The target surface covered by this nanobody consists of helices and loops, with tryptophan, leucine, isoleucine and proline side chains set among charged and polar ones. It belongs to an IFT80/172/WDR35 TPR domain-containing protein from Tylenchomorpha, and the sequence may represent just one domain.

Target sequence: MVNLAMFKFDRALELALKSNSHLDTVLGYRQRFLEQTGRRETDPKFLKHLSQVEIDWPHIREKIQEDEEKERRAR

Starting nanobody: QVQLQESGGGLVQAGGSLRLSCVASGRGASIDNAVWFRQAPGKERKFVAAIAGDNTDYAESVKGRFTISRDNAKNTVHLQMNSLKPEDTAVYYCHSIDFPRYEGYWGKGTQVTVSS

Here is the predicted structure of the unmutated complex.
Amino acid sequence: MVNLAMFKFDRALELALKSNSHLDTVLGYRQRFLEQTGRRETDPKFLKHLSQVEIDWPHIREKIQEDEEKERRAR
Amino acid sequence: QVQLQESGGGLVQAGGSLRLSCVASGRGASIDNAVWFRQAPGKERKFVAAIAGDNTDYAESVKGRFTISRDNAKNTVHLQMNSLKPEDTAVYYCHSIDFPRYEGYWGKGTQVTVSS
Repeated sequence: MVNLAMFKFDRALELALKSNSHLDTVLGYRQRFLEQTGRRETDPKFLKHLSQVEIDWPHIREKIQEDEEKERRAR
Repeated sequence: QVQLQESGGGLVQAGGSLRLSCVASGRGASIDNAVWFRQAPGKERKFVAAIAGDNTDYAESVKGRFTISRDNAKNTVHLQMNSLKPEDTAVYYCHSIDFPRYEGYWGKGTQVTVSS
């Protein structure tokens, strides 16, 4: 479960960089995942991009809450 | 509040070495991650090297010449710079993130000048 999720973040990061879009969303979802699992960031690739990107954390938190609600309703 | 201070810059001839340090201080200060960036006059800031946990990453232009390391006992991250070139001339900045608060901190920079 955790290893599969971390692999998906690596793939999501690659796609965001190639498309030059959604980088803040990928970084925000990863941060929430790490917080929920009690983990610290140990991947320099993500750290590098976190240092360079100005993230609107209130907006990202709202987006994550909306996506989680949609997922619950789709059950 | 965490504060970061870089040191170890200076003037060195091409082929020489310098060791930069980034020291974290302040209440509850801890440095378990860091990214070094550099900025030459009139150019954009560029990635140099990063450390997170036991993992490191390097810009291609410095790979094999620079080594990033961490000394947890002293809340310090080092950048060992060997085989320096004039192209390495820049102000070097350290950045670290306090992940519980998700707040980034920049140092004020240290000048590195490599003469031919």

Every structure and every verdict on binding came from prediction, not measurement. Residues are numbered sequentially along each chain, without an antibody numbering scheme. The starting nanobody, which could not be placed reliably on the target, was the first working design.

## Variant 1

The mutations p.Gly53Ser and p.Asp57Asn in CDR2, with p.Tyr102Met in CDR3, left computed binding about the same. The nanobody's placement remained uncertain, so no contacts could be compared, and the starting sequence was retained.

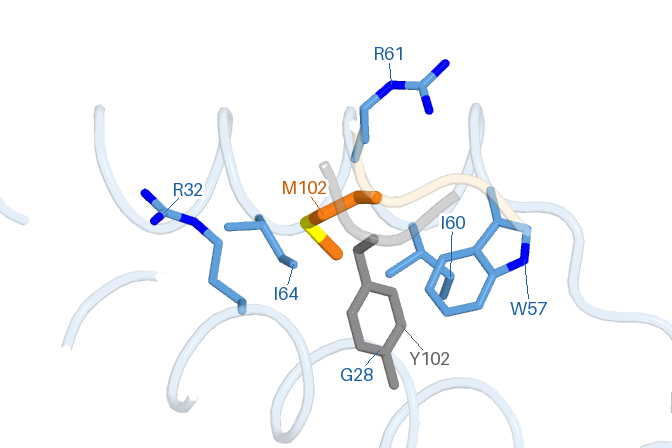
The p.Tyr102Met site, with the old binder laid onto the new pose, shows the old side chain in gray, the new in orange and target residues including Trp57 and Arg61 in blue. The close-ups each come from a single predicted structure, whose polar contacts are dashed; a bond that most other predictions lack is treated as absent in the text.

## Variant 2

With p.Asn33Lys in CDR1 and p.Ile51Leu and p.Ala52Phe in CDR2, the nanobody ranked lower. The set added positive charge and aromatic bulk, but without a dependable pose the decline had no structural explanation. It was dropped.

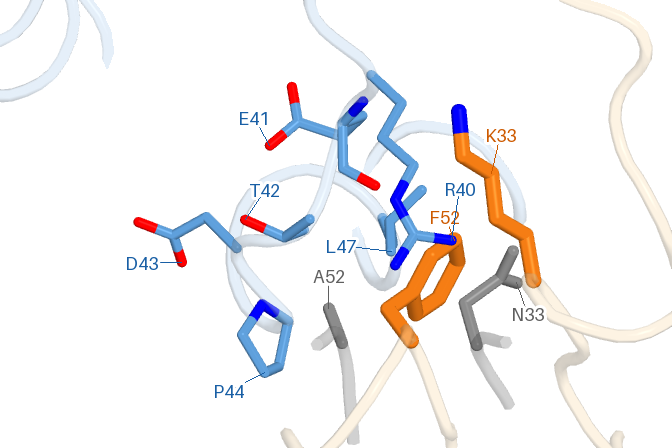
The p.Ala52Phe and p.Asn33Lys sites appear with target residues including Thr42, Pro44 and Leu47.

## Variant 3

The single CDR2 mutation p.Ala50Val raised computed binding. A credible pose emerged, in which binder Val50 rested against target Pro44 and Leu47. Valine has two more methyl groups than alanine, and these probably filled space against this nonpolar patch. The variant became the working design.

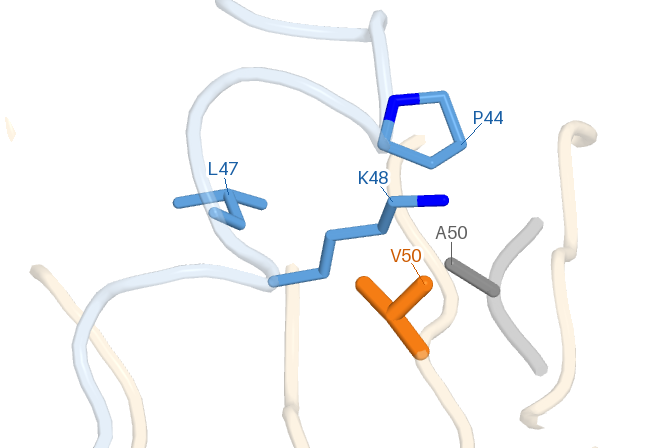
The p.Ala50Val site appears with target Pro44, Leu47 and Lys48.

## Variant 4

Combining p.Gly53Ala in CDR2 with p.Phe99Leu and p.Tyr102Trp in CDR3 was expected to enhance affinity. Binder Tyr102 had lain against target Gln31, Trp57 and Arg61. The larger tryptophan kept those partners, reached target Gly28, Arg32, Ile60 and Ile64, and formed a hydrogen bond to target Glu35.

Binder Ala53 settled against target Thr42, which glycine had only grazed, and binder Ala52 gained contact with target Pro44. Binder Leu99, however, kept only target Gln31, giving up Glu41, Leu47 and Trp57. The broad indole ring was a plausible source of the gain, although no mutation was isolated. All three entered the working design.

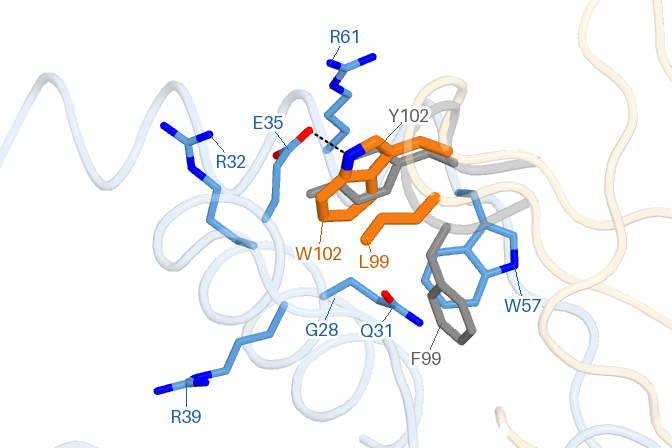
The p.Tyr102Trp and p.Phe99Leu sites appear with target residues including Gln31, Glu35 and Trp57.

## Variant 5

After p.Ile51Glu and p.Thr56Ser in CDR2 and p.Pro100Val in CDR3, computed binding went down sharply. The original residues had only brushed target Leu47, Pro44 and Arg61, respectively, so their contacts did not explain why the pose became unreliable. Placing a charge at a hydrophobic position, or removing a rigid proline, may have disturbed the loops. The set was discarded.

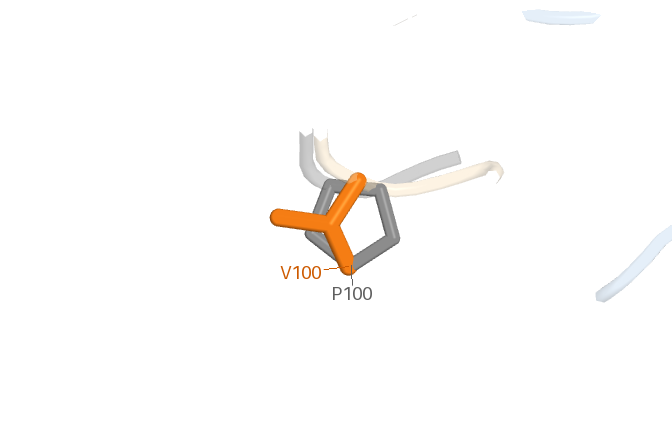
The p.Pro100Val site has no target residue near enough to draw.

## Variant 6

On its own, p.Pro100Asn ranked about level with the working design and was not adopted. Both side chains made only glancing contact with target Arg61, suggesting that this CDR3 position contributed little directly and did not strictly require proline.

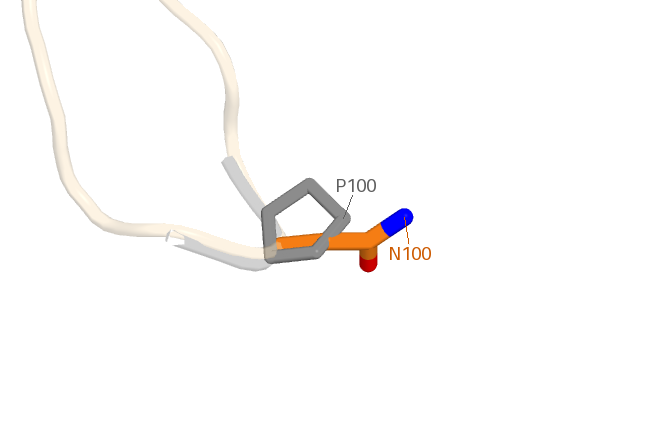
The p.Pro100Asn site is shown with no target residue in drawing range.

## Variant 7

The CDR2 mutation p.Asn55Leu was expected to reduce affinity greatly. Binder Asn55 had hydrogen-bonded to the backbone of target Thr42 while leaning on Pro44. Leucine is similar in size, but its side chain cannot form hydrogen bonds, and the variant had no trustworthy placement. This suggested that the amide helped anchor CDR2, and asparagine stayed.

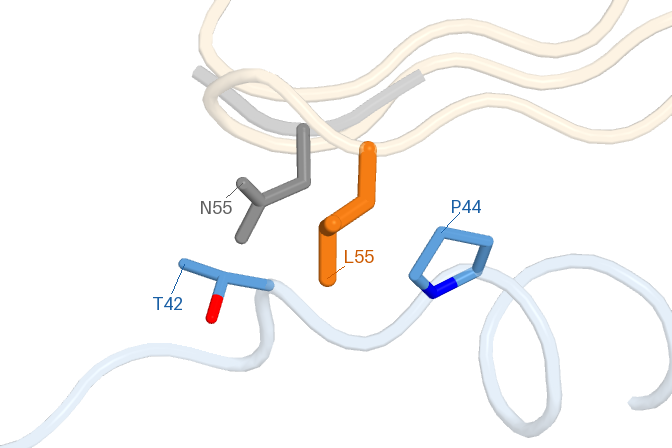
The p.Asn55Leu site appears with target Thr42 and Pro44.

## Variant 8

A variant carrying p.Asn33Asp in CDR1 with p.Leu99Gly and p.Gly104Ile in CDR3 ranked far lower. Binder Asn33 had contacted target Leu47, binder Leu99 had met target Gln31, and binder Gly104 had skimmed target Trp57. A charge beside leucine or altered CDR3 flexibility could explain why the pose became uncertain. None was kept.

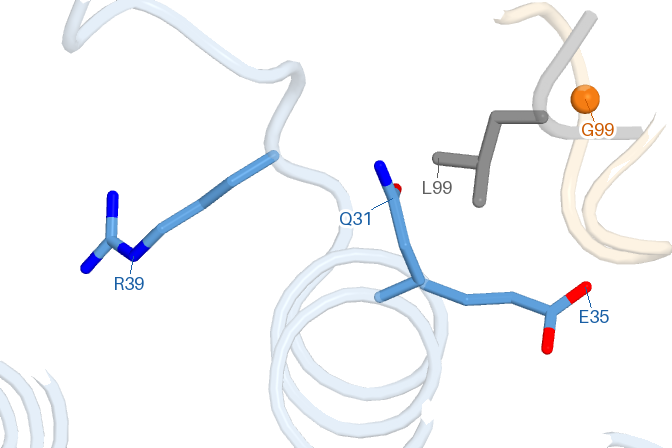
The p.Leu99Gly site, with the variant laid onto the earlier design's pose, appears with target Gln31, Glu35 and Arg39.

## Variant 9

Together, p.Asp32Asn in CDR1 and p.Leu99Asp in CDR3 sent computed binding steeply down. Binder position 32 remained marginal, near target Arg40, but lost its complementary charge. Binder Asp99 made no stable contact where leucine had met target Gln31, and binder Ala52 lost its packing against target Pro44. A carboxylate probably suited position 99 poorly, though either mutation could have contributed. Both were dropped.

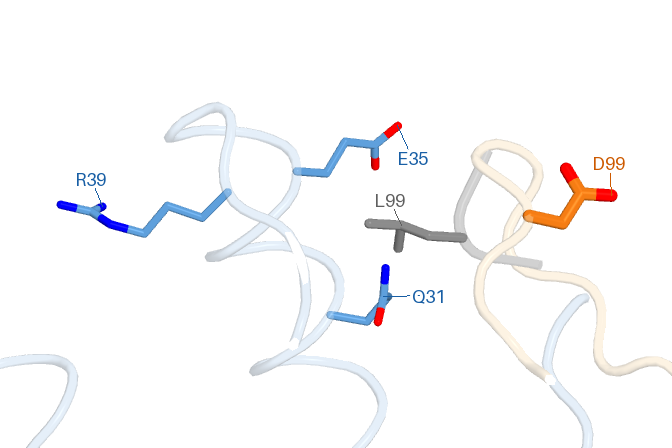
The p.Leu99Asp site appears with target Gln31, Glu35 and Arg39.

## Variant 10

The pair p.Asp57Phe in CDR2 and p.Gly104Trp in CDR3 ranked much lower and yielded no dependable pose. Binder Asp57 had touched target Pro44 and formed a salt bridge with target Lys48, which phenylalanine cannot reproduce. Replacing glycine with tryptophan may also have crowded the loop near target Trp57. The working design was unchanged.

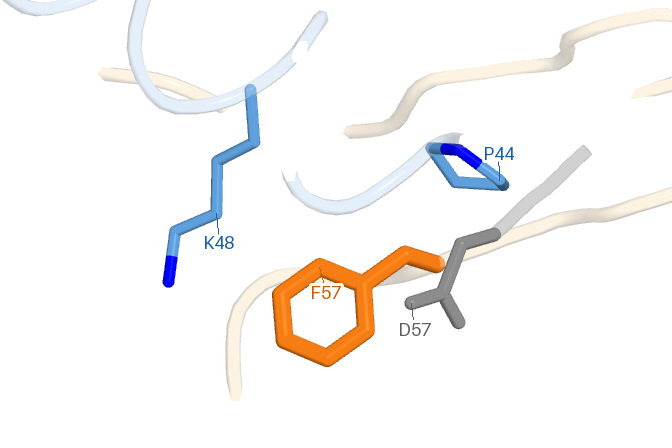
The p.Asp57Phe site appears with target Pro44 and Lys48.

## Variant 11

Introducing p.Asn33Thr, p.Leu99Ala and p.Arg101Lys was expected to reduce affinity severely. The nanobody could no longer be positioned with confidence. Binder Arg101 had scarcely reached target Arg61, so poorer packing of binder positions 33 and 99 against target Leu47 and Gln31 seemed the likelier cause. The variant was set aside.

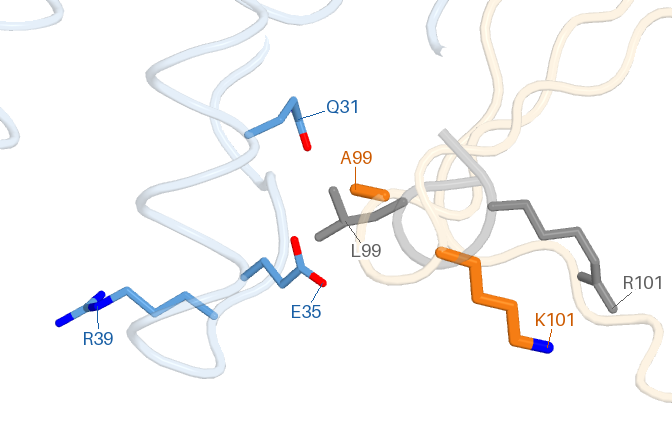
The p.Leu99Ala and p.Arg101Lys sites appear with target Gln31, Glu35 and Arg39.

## Variant 12

When the reversion p.Leu99Phe accompanied p.Trp102Ala in CDR3, computed binding fell heavily, and no reliable pose remained. Alanine removed the ring that had spanned the target's helices and hydrogen-bonded to its Glu35. Because binder Phe99 had been accommodated in variant 3, the missing indole was the more probable cause. Neither mutation was retained.

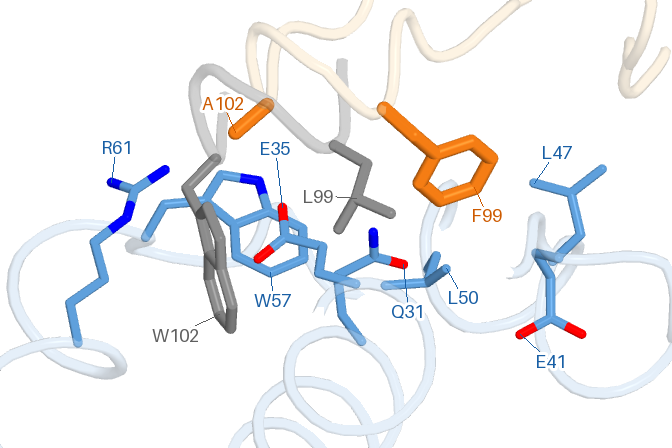
The p.Trp102Ala and p.Leu99Phe sites appear with target residues including Gln31, Leu47 and Trp57.

## Variant 13

With p.Trp102Lys alone, the design ranked lower. Lysine formed a salt bridge with target Glu35 and still met target Trp57, but surrendered the indole's other packing partners. Contacts also shifted elsewhere: binder Val35 traded target Leu47 for Ser51, and binder Asp57 lost its salt bridge to target Lys48. A new charge pair apparently could not replace broad aromatic packing, so tryptophan stayed.

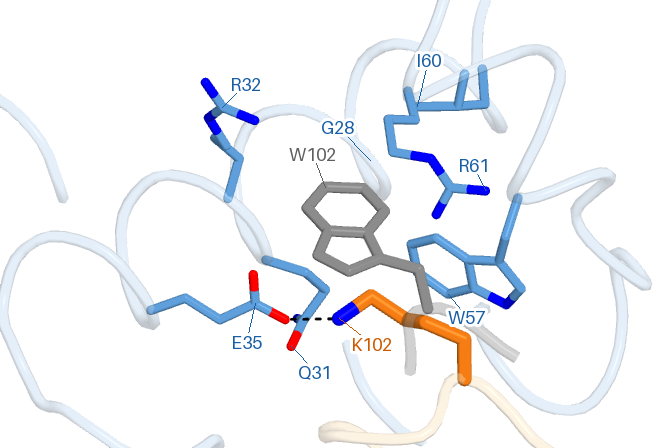
The p.Trp102Lys site appears with target residues including Glu35, Trp57 and Ile60.

## Variant 14

The mutations p.Ala53His in CDR2 and p.Ile97Leu in CDR3 were expected to leave affinity essentially unchanged. Binder His53 kept target Thr42 and added packing and a hydrogen bond with target Arg40. Binder Leu97 added target Leu47 to the contacts with Leu50 and Trp57. These extra contacts brought no evident benefit, and the pair was not carried forward.

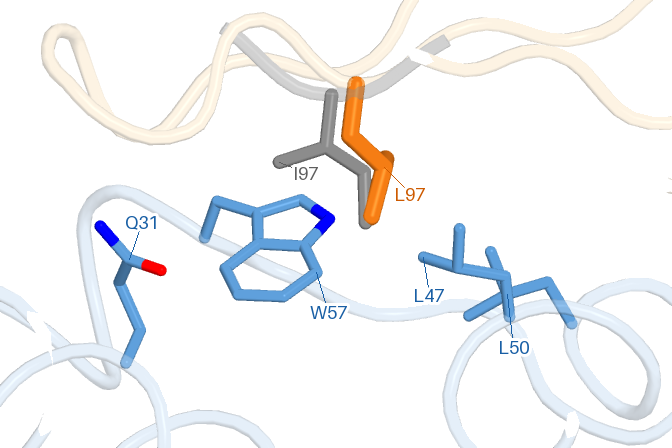
The p.Ile97Leu site appears with target Gln31, Leu47, Leu50 and Trp57.

## Variant 15

The CDR3 mutations p.His95Met, p.Trp102Tyr and p.Gly104Thr lowered computed binding. Binder Tyr102 made a backbone hydrogen bond with target Arg61 but lost target Gly28, Arg32 and Glu35. Binder Thr104 hydrogen-bonded to target Trp57, and binder position 95 moved from target Leu50 to Ser51.

Meanwhile, binder Val35 and Val50 left target Leu47, and the salt bridge to target Lys48 broke. These losses may have outweighed the new hydrogen bonds. The working design stood.

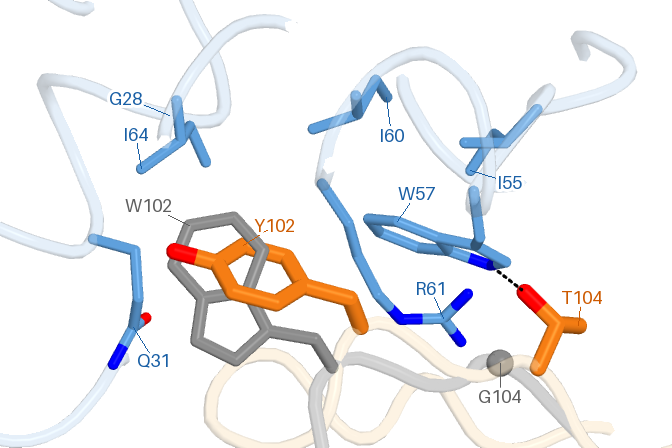
The p.Trp102Tyr and p.Gly104Thr sites appear with target residues including Gln31, Trp57 and Arg61.

## Variant 16

With p.Asn55Tyr in CDR2 and p.Leu99Met and p.Glu103Thr in CDR3, the nanobody ranked far lower, and its placement became doubtful. Losing the amide bond partner for the target Thr42 backbone would fit variant 7, although the changes beside target Gln31 and Trp57 might also have mattered. All were discarded.

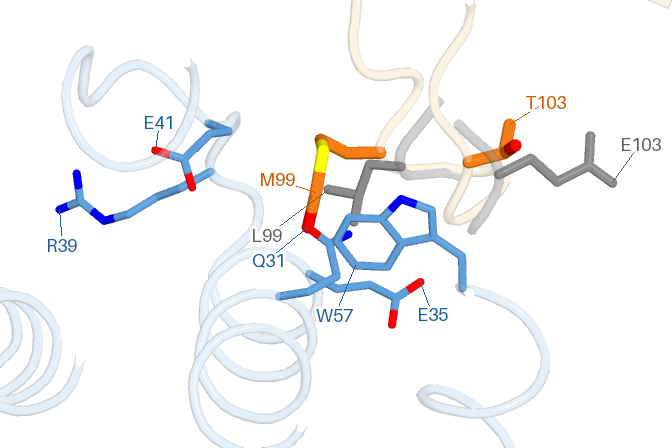
The p.Leu99Met and p.Glu103Thr sites appear with target residues including Gln31, Glu41 and Trp57.

## Variant 17

The combination of p.Ile51Leu, p.Asn55Tyr and p.Trp102Tyr was expected to cause a large loss of affinity. Binder Ile51 had only grazed target Leu47, whereas the other two residues had supplied hydrogen bonds to target Thr42 and Glu35. Disturbing CDR2 and CDR3 together plausibly explained the absence of a convincing pose. The set was dropped.

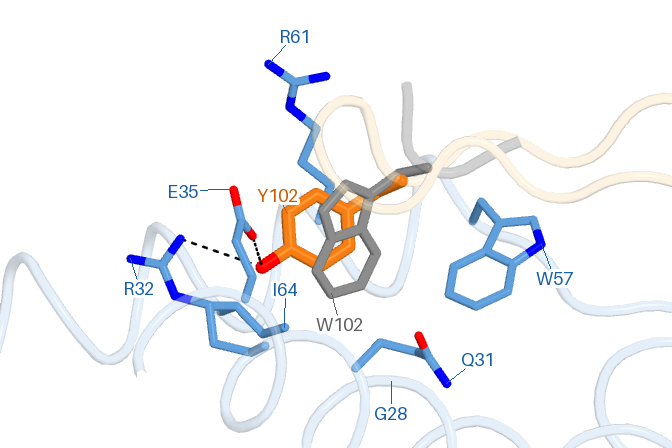
The p.Trp102Tyr site appears with target residues including Gln31, Glu35 and Trp57.

## Variant 18

After p.Leu99Phe and p.Glu103Arg in CDR3, computed binding went up. Where leucine had reached only target Gln31, the restored phenylalanine also met target Glu41, Leu47 and Trp57. Binder Arg103, like the glutamate before it, merely brushed target Trp57.

Elsewhere, binder Trp106 gained a hydrogen bond to target Glu54. Against this, binder His95 and Ile97 lost target Leu50, and binder Arg70 approached the similarly charged target Arg40. Wider aromatic packing was a reasonable explanation for the gain, but the charge reversal could not be excluded. Both mutations were kept.

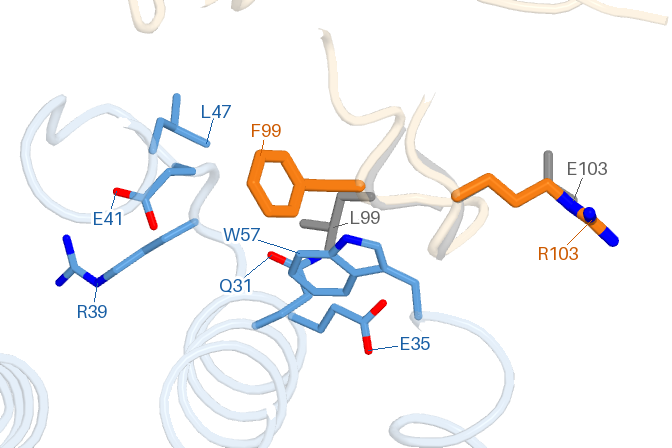
The p.Leu99Phe and p.Glu103Arg sites appear with target residues including Gln31, Glu41, Leu47 and Trp57.

## The resulting design

Variant 18 was the best overall, ranking far higher than the start and having a confidently predicted interface. It carried p.Ala50Val, p.Gly53Ala, p.Tyr102Trp and p.Glu103Arg, with position 99 back at its original phenylalanine.

Final nanobody: QVQLQESGGGLVQAGGSLRLSCVASGRGASIDNAVWFRQAPGKERKFVAVIAADNTDYAESVKGRFTISRDNAKNTVHLQMNSLKPEDTAVYYCHSIDFPRWRGYWGKGTQVTVSS

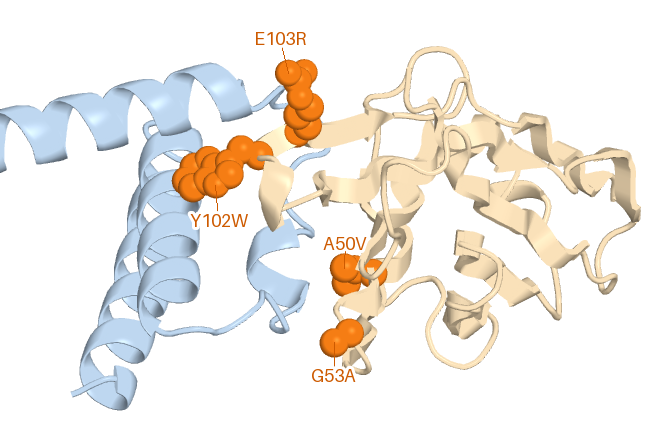
The whole final complex shows the target in pale blue, the binder in pale orange and the side chains that differ from the start as orange spheres.

In CDR3, the predictions favored large aromatic side chains. Tryptophan at binder position 102 covered the target helices around Gln31, Trp57 and Ile64 while donating a hydrogen bond to Glu35. Phenylalanine at 99, favored in combination with Arg103, joined binder Ile97 against target Leu47 and Trp57.

In CDR2, they favored a compact hydrophobic valine at 50 against target Pro44 and Leu47, and asparagine at 55 for the target Thr42 backbone. Binder Asp32 and Asp57 paired with target Arg40 and Lys48, although neither was tested alone. Framework residues Phe37, Arg45, Phe47 and Trp106 completed the modelled interface along the target stretch from Lys48 to Glu54, but were never varied.

The clearest changes to avoid were leucine at binder position 55 and lysine at 102. With less certainty, because other mutations accompanied them, the predictions also disfavored tyrosine at 55, alanine or tyrosine at 102, tiny or acidic residues at 99, and loss of the negative charge at 32 or 57.